# Tuning a nanobody against a putative ComF operon protein

The target is a putative ComF operon protein from Carboxydothermus: MPVLRNYTEEVVDEILQEILPTQDVCKCERCLLDIKAIALNQLPPKYVVTDKGEVITRLNFTKIADRTEVLTAVLRAIDKVKKNPSH

The starting nanobody is: QVQLVESGGGLAKPGGSLRLSCVATGTVRNVLVRGWYRQAPGKDRELVAEIWLRGTIYYADSVKGRFTISRDDAKNAVYLQMSDLKSEDTAVYYCNIIMLPFGSSGTTYDEYWGQGTRVTVSS

Co-folded model of the target and the binder:
Amino acid sequence: MPVLRNYTEEVVDEILQEILPTQDVCKCERCLLDIKAIALNQLPPKYVVTDKGEVITRLNFTKIADRTEVLTAVLRAIDKVKKNPSH
Amino acid sequence: QVQLVESGGGLAKPGGSLRLSCVATGTVRNVLVRGWYRQAPGKDRELVAEIWLRGTIYYADSVKGRFTISRDDAKNAVYLQMSDLKSEDTAVYYCNIIMLPFGSSGTTYDEYWGQGTRVTVSS
Repeated sequence: MPVLRNYTEEVVDEILQEILPTQDVCKCERCLLDIKAIALNQLPPKYVVTDKGEVITRLNFTKIADRTEVLTAVLRAIDKVKKNPSH
Repeated sequence: QVQLVESGGGLAKPGGSLRLSCVATGTVRNVLVRGWYRQAPGKDRELVAEIWLRGTIYYADSVKGRFTISRDDAKNAVYLQMSDLKSEDTAVYYCNIIMLPFGSSGTTYDEYWGQGTRVTVSS
């Protein structure tokens, strides 16, 4: 069955998993969601339709600016939550 | 300071294979992403493949199934095995890495590029 997905959200999730272990920021559920929300609000959504359960292998993110834009937004979001934790 | 040196480019026939190598030298630490990009004449530089710290790999749709990225962390190296080459693969291929300086710098990262290695696919 087809599902609607936001690729930008999935890329943010991937980047957070990669970098959060190296960051000195609160990792409670609320702070993590706040980081994700702040980052997503700085990024354009990229909606795609895939089959349910399809892995993230059909993505057309080929521009370097897209990757670094997401990385920058995530790093800024982490910094904001460091300074003002949600808990 | 980090330097990236690509090798393995050259001339290939359609259907042929090449293996690109990129070795990083200098103070290489906290590498988040290793990648290969390419730029054909008159086109923007585009992602070909990248491999992330935890091992997640992304490929451009145009090379999926034909190219394989791999890494050797002990040698600070990343490789691109290119198979079933097509004329559309003709480009200068660039190695790229992104490093997080000291893991907790917050809002900055270091990005490095190689000088590029030319791949030409023609009959």

The site is largely helical, with hydrophobic target residues (Ile15, Ile19, Ile64, Leu71) alongside charged Glu18 and Arg67. The binder meets it with its three CDR loops and part of its framework, and its Tyr37, Glu50, Asn96 and Glu111 all make polar bonds to the target's Arg67.

Every structure and binding effect here is a computer prediction, not a measurement. Numbering is sequential along each chain, with no antibody scheme. Mutations are always in the binder, and "the parent" means the best design so far.

## p.Tyr58Val/p.Glu111Gln

Does p.Tyr58Val/p.Glu111Gln leave the target bound more firmly than the parent does?

No, just as firmly, by prediction. In CDR2, Tyr58 only grazes the target's Glu14, whereas valine rests against its Arg58 and Leu59. In CDR3, neutral Gln111 gives up the salt bridge to Arg67, while framework Arg45 gains contact with the target's Ile64. Gains and losses may cancel, and the parent stays.

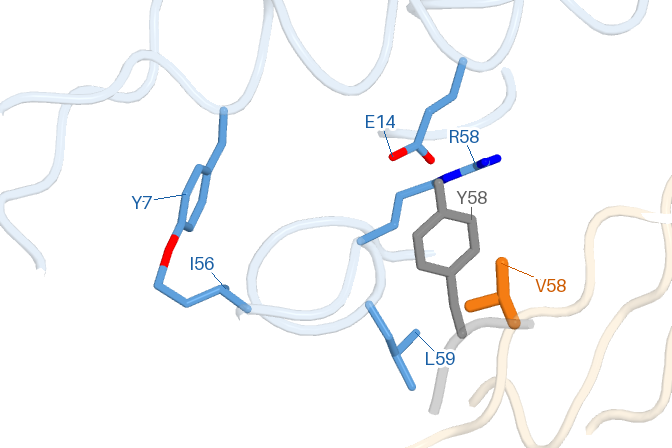
Close-up of p.Tyr58Val near the target's Glu14, Arg58 and Leu59, with the old side chain gray, the new one orange and target residues blue. Throughout, dashed lines are the polar contacts of just the one model drawn; the text goes by what most predictions agree on, which may be fewer bonds.

## p.Leu53Tyr/p.Arg54Ile/p.Gly106Val/p.Thr107Ile

Is p.Leu53Tyr/p.Arg54Ile/p.Gly106Val/p.Thr107Ile an improvement over the parent?

No, it's a large predicted step backward, with no reliable binding pose. In the parent, CDR2's Leu53 and Arg54 lie by the target's Glu18, and CDR3's Gly106 and Thr107 by its Leu75 and Arg76. Greasier side chains may suit these partly charged surroundings poorly, but no single mutation can be blamed.

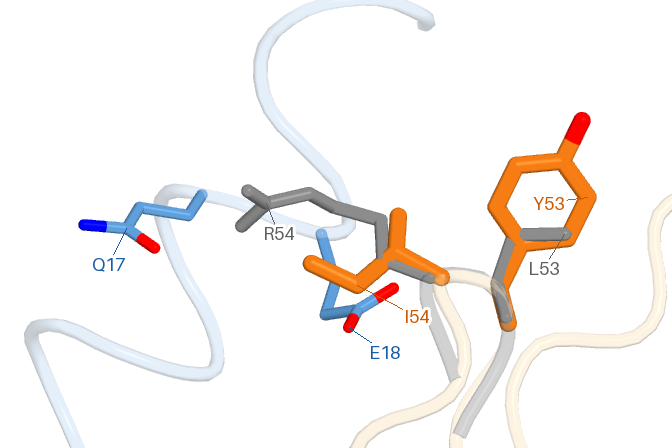
p.Arg54Ile and p.Leu53Tyr overlaid on the parent's pose, beside the target's Gln17 and Glu18.

## p.Tyr58Val

Could p.Tyr58Val alone give the binder a tighter hold?

No, the predicted hold stays similar. Valine trades tyrosine's faint contact with the target's Glu14 for equally faint ones with its Arg58 and Phe61. The aromatic ring appears dispensable, and the parent is unchanged.

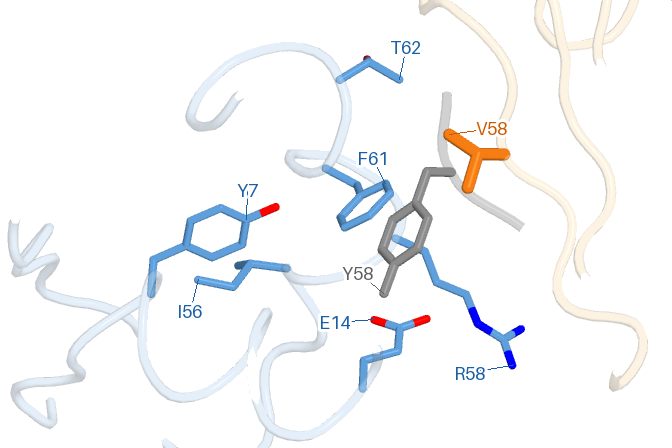
p.Tyr58Val near the target's Glu14, Arg58 and Phe61.

## p.Tyr58Glu/p.Pro101Ile/p.Ser104Ala/p.Tyr109His

Is the target bound more firmly with p.Tyr58Glu/p.Pro101Ile/p.Ser104Ala/p.Tyr109His?

No, less firmly in the model, and the pose becomes uncertain. Tyr58, Pro101 and Ser104 make little or no contact in the parent, but CDR3's Tyr109 lies against the target's Thr68 and Leu71. Smaller, more polar histidine may cover that patch less well, though the other mutations could contribute.

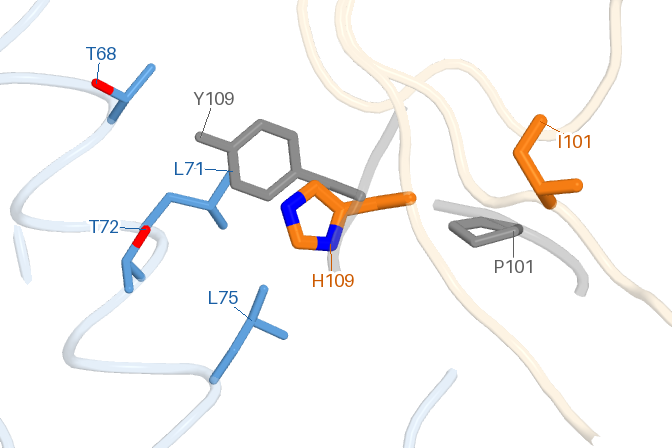
p.Tyr109His and p.Pro101Ile overlaid on the parent's pose, with the target's Thr68, Leu71 and Leu75.

## p.Arg54Gly

Does p.Arg54Gly improve on the parent?

No, it's predicted to be on par and is not kept. Glycine loses arginine's packing against the target's Gln17 and Glu18 but retains the backbone hydrogen bond to Glu18. This CDR2 position seems to contribute mainly through its main chain.

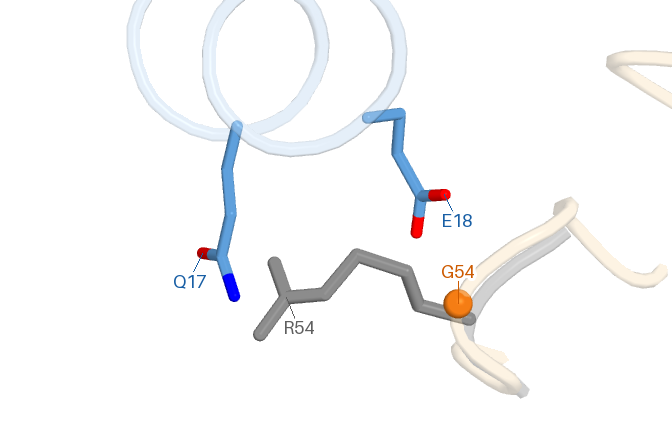
p.Arg54Gly beside the target's Gln17 and Glu18.

## p.Trp52Lys/p.Leu53Ala/p.Ser104Arg/p.Glu111Gly

Could p.Trp52Lys/p.Leu53Ala/p.Ser104Arg/p.Glu111Gly tighten the hold?

No, the computed hold is far looser, with no dependable pose. The variant removes CDR2's Trp52 ring from the target's Ile15 and Glu18, along with Glu111's salt bridge to Arg67. Leu53 and Ser104 are only marginal contacts. Lysine cannot mimic a broad, flat ring, making it a plausible but unproven cause.

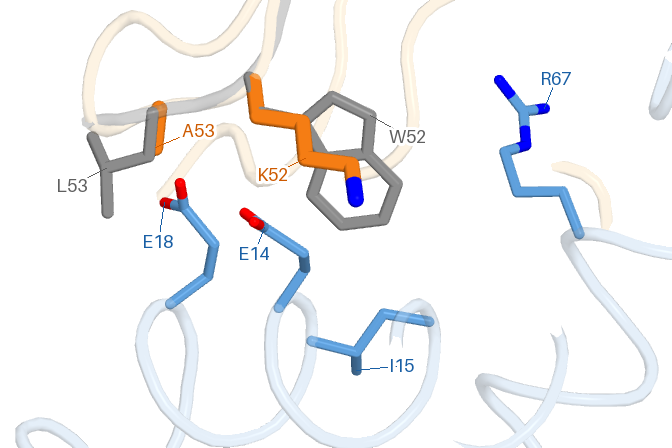
p.Trp52Lys and p.Leu53Ala overlaid on the parent's pose, near the target's Ile15, Glu18 and Arg67.

## p.Phe102Tyr

Does p.Phe102Tyr leave the target more firmly bound?

No, the model has it bound just as firmly. Neither ring makes lasting contact from this CDR3 position, so the added hydroxyl has no evident target partner. Elsewhere, Tyr109 reaches the target's Leu75 and Glu111 loses its salt bridge. The parent stays.

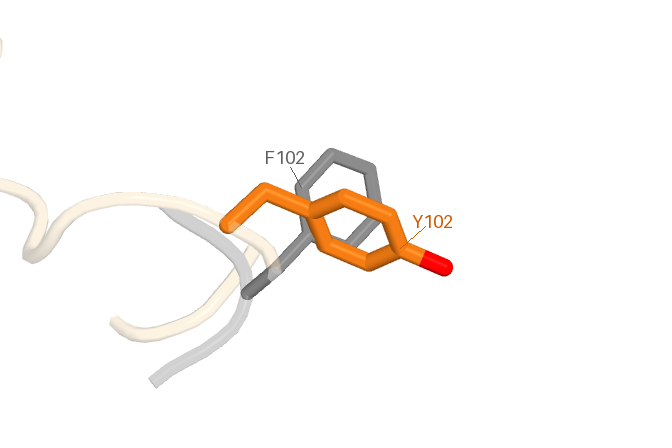
p.Phe102Tyr, with no target residue close enough to be drawn.

## p.Tyr58Phe

Is the p.Tyr58Phe variant an improvement?

No, it's on par in the prediction. Without the hydroxyl, the ring leans on the target's Arg58 instead of skimming Glu14, and Tyr109 again reaches Leu75. These contacts bring no clear benefit, so the variant is set aside.

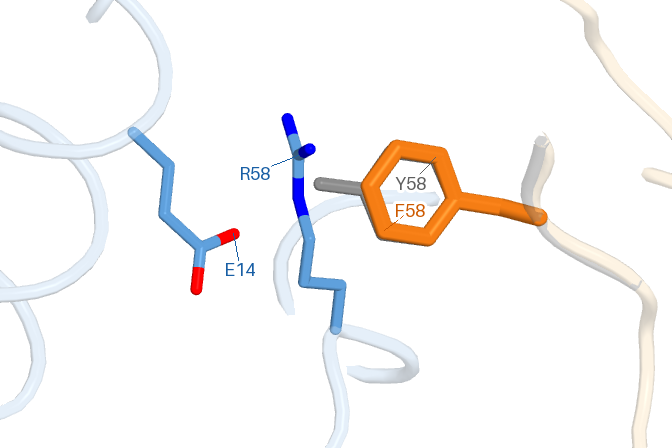
p.Tyr58Phe near the target's Glu14 and Arg58, with the old binder overlaid on the new pose.

## p.Phe102Tyr/p.Glu111Gln

Could p.Phe102Tyr/p.Glu111Gln give a tighter hold?

No, the modelled hold stays similar, and the parent remains. Neither new side chain engages the target steadily. Glu111's salt bridge goes, as do Tyr37's hydrogen bond to Arg67 and Trp113's contact with Ile64, while Tyr58 settles against the target's Phe61 and Arg67. That salt bridge again looks expendable.

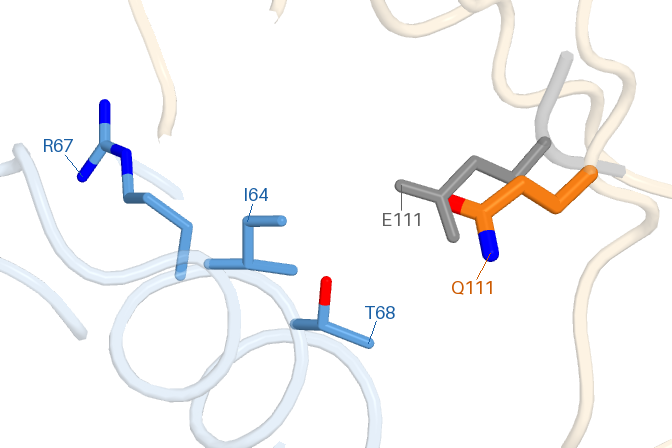
p.Glu111Gln near the target's Ile64, Arg67 and Thr68.

## p.Leu32Arg/p.Trp52Leu/p.Gly106Ser/p.Tyr109Thr

Does p.Leu32Arg/p.Trp52Leu/p.Gly106Ser/p.Tyr109Thr secure the target more firmly?

No, far less firmly by prediction, and no convincing pose emerges. CDR1's Leu32, which lies against the target's Ile19 and Leu71, becomes charged. Trp52 and Tyr109 lose their rings, and peripheral Gly106 gains a side chain. Together these changes probably strip away much of the hydrophobic contact.

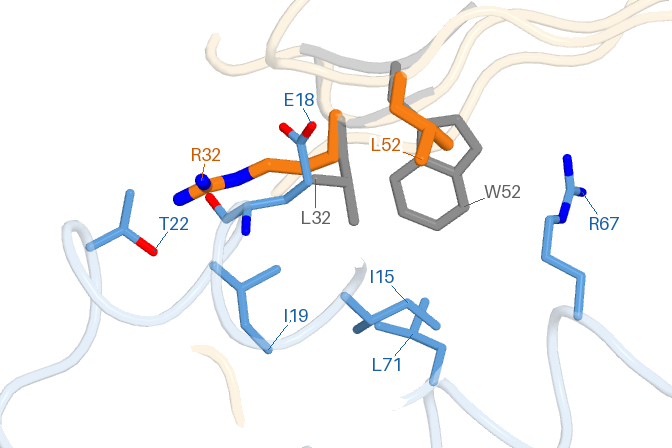
p.Leu32Arg and p.Trp52Leu overlaid on the parent's pose, near the target's Ile15, Glu18, Ile19 and Leu71.

## p.Tyr58Val/p.Pro101Val

Is p.Tyr58Val/p.Pro101Val an improvement over the parent?

Yes, a large predicted improvement, and it becomes the parent. Val58 rests on the target's Arg58, while Val101, like the proline, makes no steady contact. Nearby in CDR3, however, Leu100 and Phe102 now meet the target's Thr22, and Thr107 hydrogen-bonds to its Gln23.

Since p.Tyr58Val alone changes little, p.Pro101Val makes the difference, at least alongside Val58. Removing proline's backbone constraint may let the loop settle onto the target. The earlier variant with Ile101 shows no such benefit, but its other mutations could mask one.

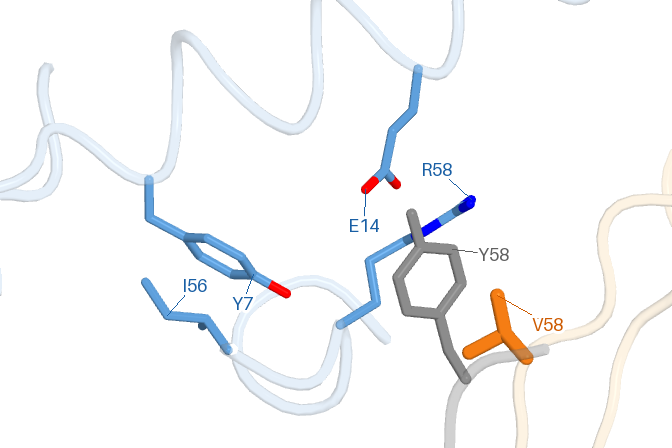
p.Tyr58Val near the target's Tyr7, Glu14, Ile56 and Arg58.

## p.Ile98Val/p.Thr107Arg

Could p.Ile98Val/p.Thr107Arg give the binder a tighter hold?

No, a far looser one is predicted, without a trustworthy pose. In the parent's CDR3, Ile98 touches the target's Leu71, and Thr107 bonds to Gln23 while resting on Leu75. Valine is a modest trim, whereas long, charged arginine may not fit threonine's niche. Neither is tested alone.

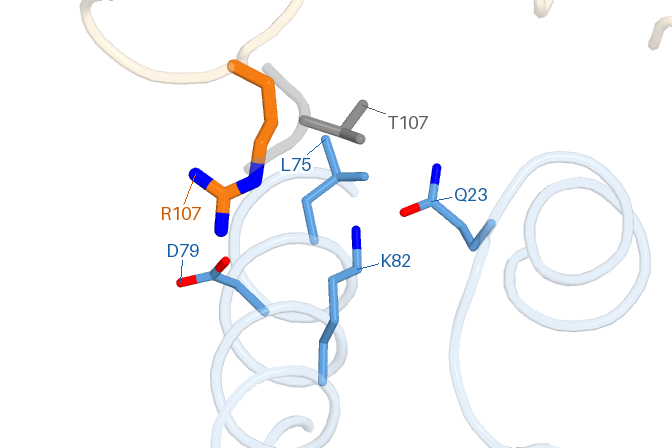
p.Thr107Arg overlaid on the parent's pose, near the target's Gln23, Leu75, Asp79 and Lys82.

## p.Tyr109Phe

Does p.Tyr109Phe leave the target bound more firmly than the parent does?

Yes, more firmly in the model, and it is carried forward. The ring keeps the target's Thr68 and Leu71 and adds Thr72 and Leu75. Elsewhere, framework Asp61 gains a hydrogen bond to the target's Thr57, and Leu32 loses Ile19. This largely nonpolar helix face seems to prefer a ring without a hydroxyl, consistent with the poorer predictions for variants carrying histidine or threonine here.

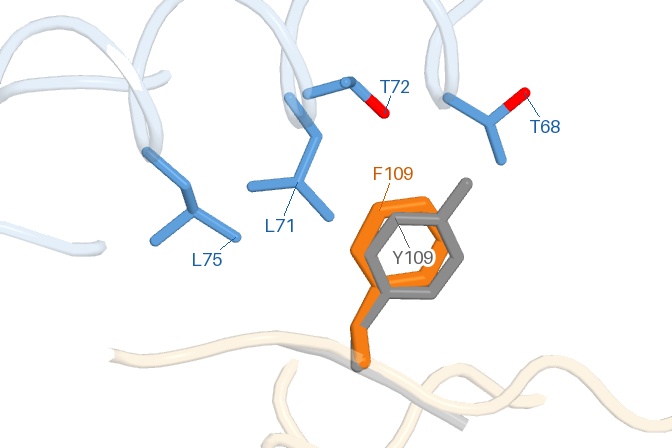
p.Tyr109Phe beside the target's Thr68, Leu71, Thr72 and Leu75.

## p.Ile98Ala/p.Phe102Tyr/p.Ser105Asp/p.Glu111Gln

Is p.Ile98Ala/p.Phe102Tyr/p.Ser105Asp/p.Glu111Gln an improvement?

Yes, a predicted improvement, and all four mutations enter the parent. Gln111 swaps the salt bridge for hydrogen bonds to the target's Arg67 and Thr68, plus contact with Ile64. Ala98 gives up isoleucine's packing on Arg67 and Leu71, and Trp52 now reaches Leu71. Leu32 shifts from Leu71 to Glu18 and Ile19, while Tyr37 lets go of Arg67. Tyr102 loosens from Thr22, and Asp105 only brushes Asp79 and Lys83.

The smaller residue at 98 may let its neighbours repack, but no mutation can claim the credit, and Gln111 and Tyr102 bring no gain in earlier variants. Tolerance of alanine here also hints that Arg107, more than Val98, hurts the variant containing both.

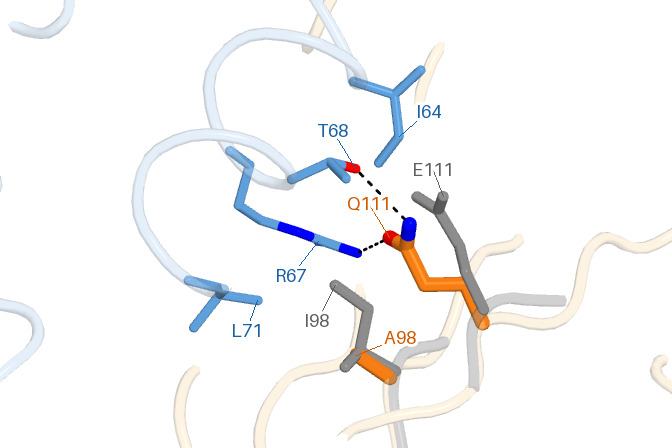
p.Glu111Gln and p.Ile98Ala near the target's Ile64, Arg67, Thr68 and Leu71.

## p.Trp52His/p.Thr107Leu

Could p.Trp52His/p.Thr107Leu tighten the binder's hold?

No, the computed hold is much looser and the pose unreliable. Histidine is probably too small to span the target's Ile15, Glu18, Arg67 and Leu71 as Trp52 does. Leucine lacks the hydroxyl that Thr107 offers Gln23. Either loss could be responsible.

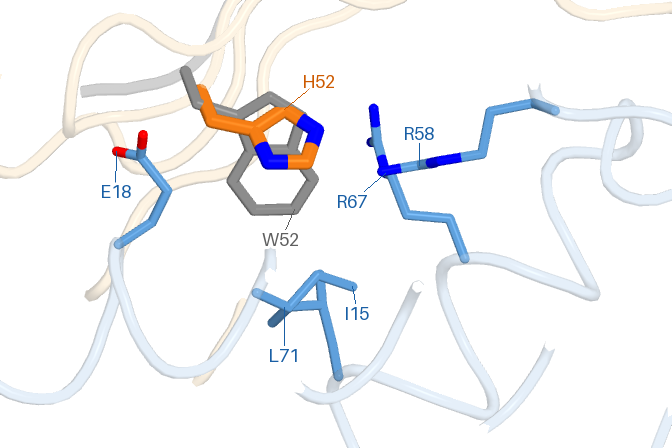
p.Trp52His overlaid on the parent's pose, among the target's Ile15, Glu18, Arg67 and Leu71.

## p.Leu32Tyr/p.Tyr59Trp/p.Asp105Leu/p.Phe109Asp

Is the target bound more firmly with p.Leu32Tyr/p.Tyr59Trp/p.Asp105Leu/p.Phe109Asp?

No, far less firmly by prediction, with no credible pose. Aspartate puts a charge where Phe109 covers the target's Thr68, Leu71 and Leu75, and tyrosine may crowd Leu32's place by Glu18 and Ile19. Tyr59 and Asp105 make only faint contacts in the parent. Asp109 is the likeliest cause, though it is not isolated.

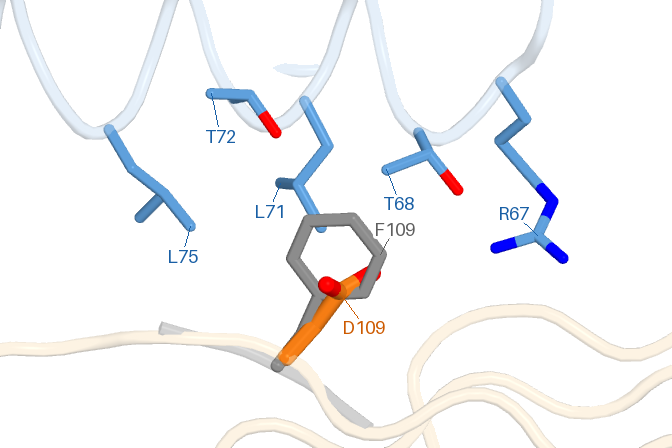
p.Phe109Asp near the target's Thr68, Leu71, Thr72 and Leu75.

## The resulting design

The best design carries p.Tyr58Val/p.Ile98Ala/p.Pro101Val/p.Phe102Tyr/p.Ser105Asp/p.Tyr109Phe/p.Glu111Gln. It is predicted to bind far better than the start, with a confidently modelled interface.

Its sequence is: QVQLVESGGGLAKPGGSLRLSCVATGTVRNVLVRGWYRQAPGKDRELVAEIWLRGTIVYADSVKGRFTISRDDAKNAVYLQMSDLKSEDTAVYYCNIAMLVYGSDGTTFDQYWGQGTRVTVSS

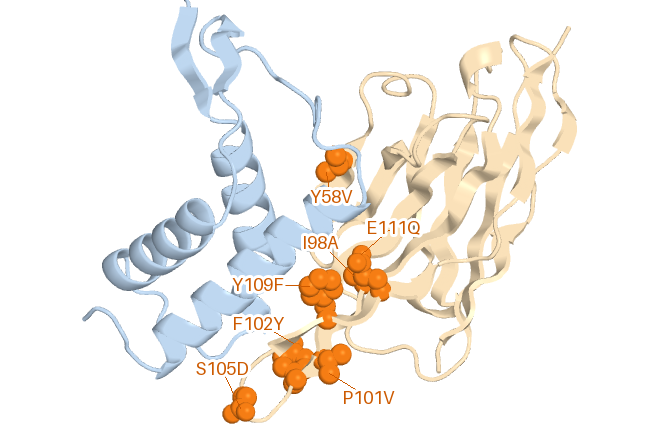
The whole final complex, with the target pale blue, the binder pale orange and side chains that differ from the start as orange spheres.

## What does this target want from a binder?

The predictions favor hydrophobic cover for the target's helices: a broad ring like Trp52 over Ile15 and Leu71, an aliphatic residue like Leu32 at Ile19, and Phe109 along Thr68, Leu71 and Leu75. Framework Tyr37 and Trp113 cover the target's Ile64.

Around that core, they favor well-placed polar partners. The binder's Glu50, Asn96 and Gln111 engage Arg67, the CDR2 backbone bonds to Glu18, and small, hydroxyl-bearing Thr107 meets Gln23. Valine in place of proline at binder position 101 appears to help CDR3 reach Thr22 and Gln23. Position 54 tolerates glycine, 58 accepts valine or an aromatic ring, and 111 needs no charge.

The predictions discourage replacing Trp52 or Thr107, putting charge or bulk at 32, and using small polar or charged residues at 109. Each of these warnings comes from variants with several mutations, so the individual costs remain uncertain.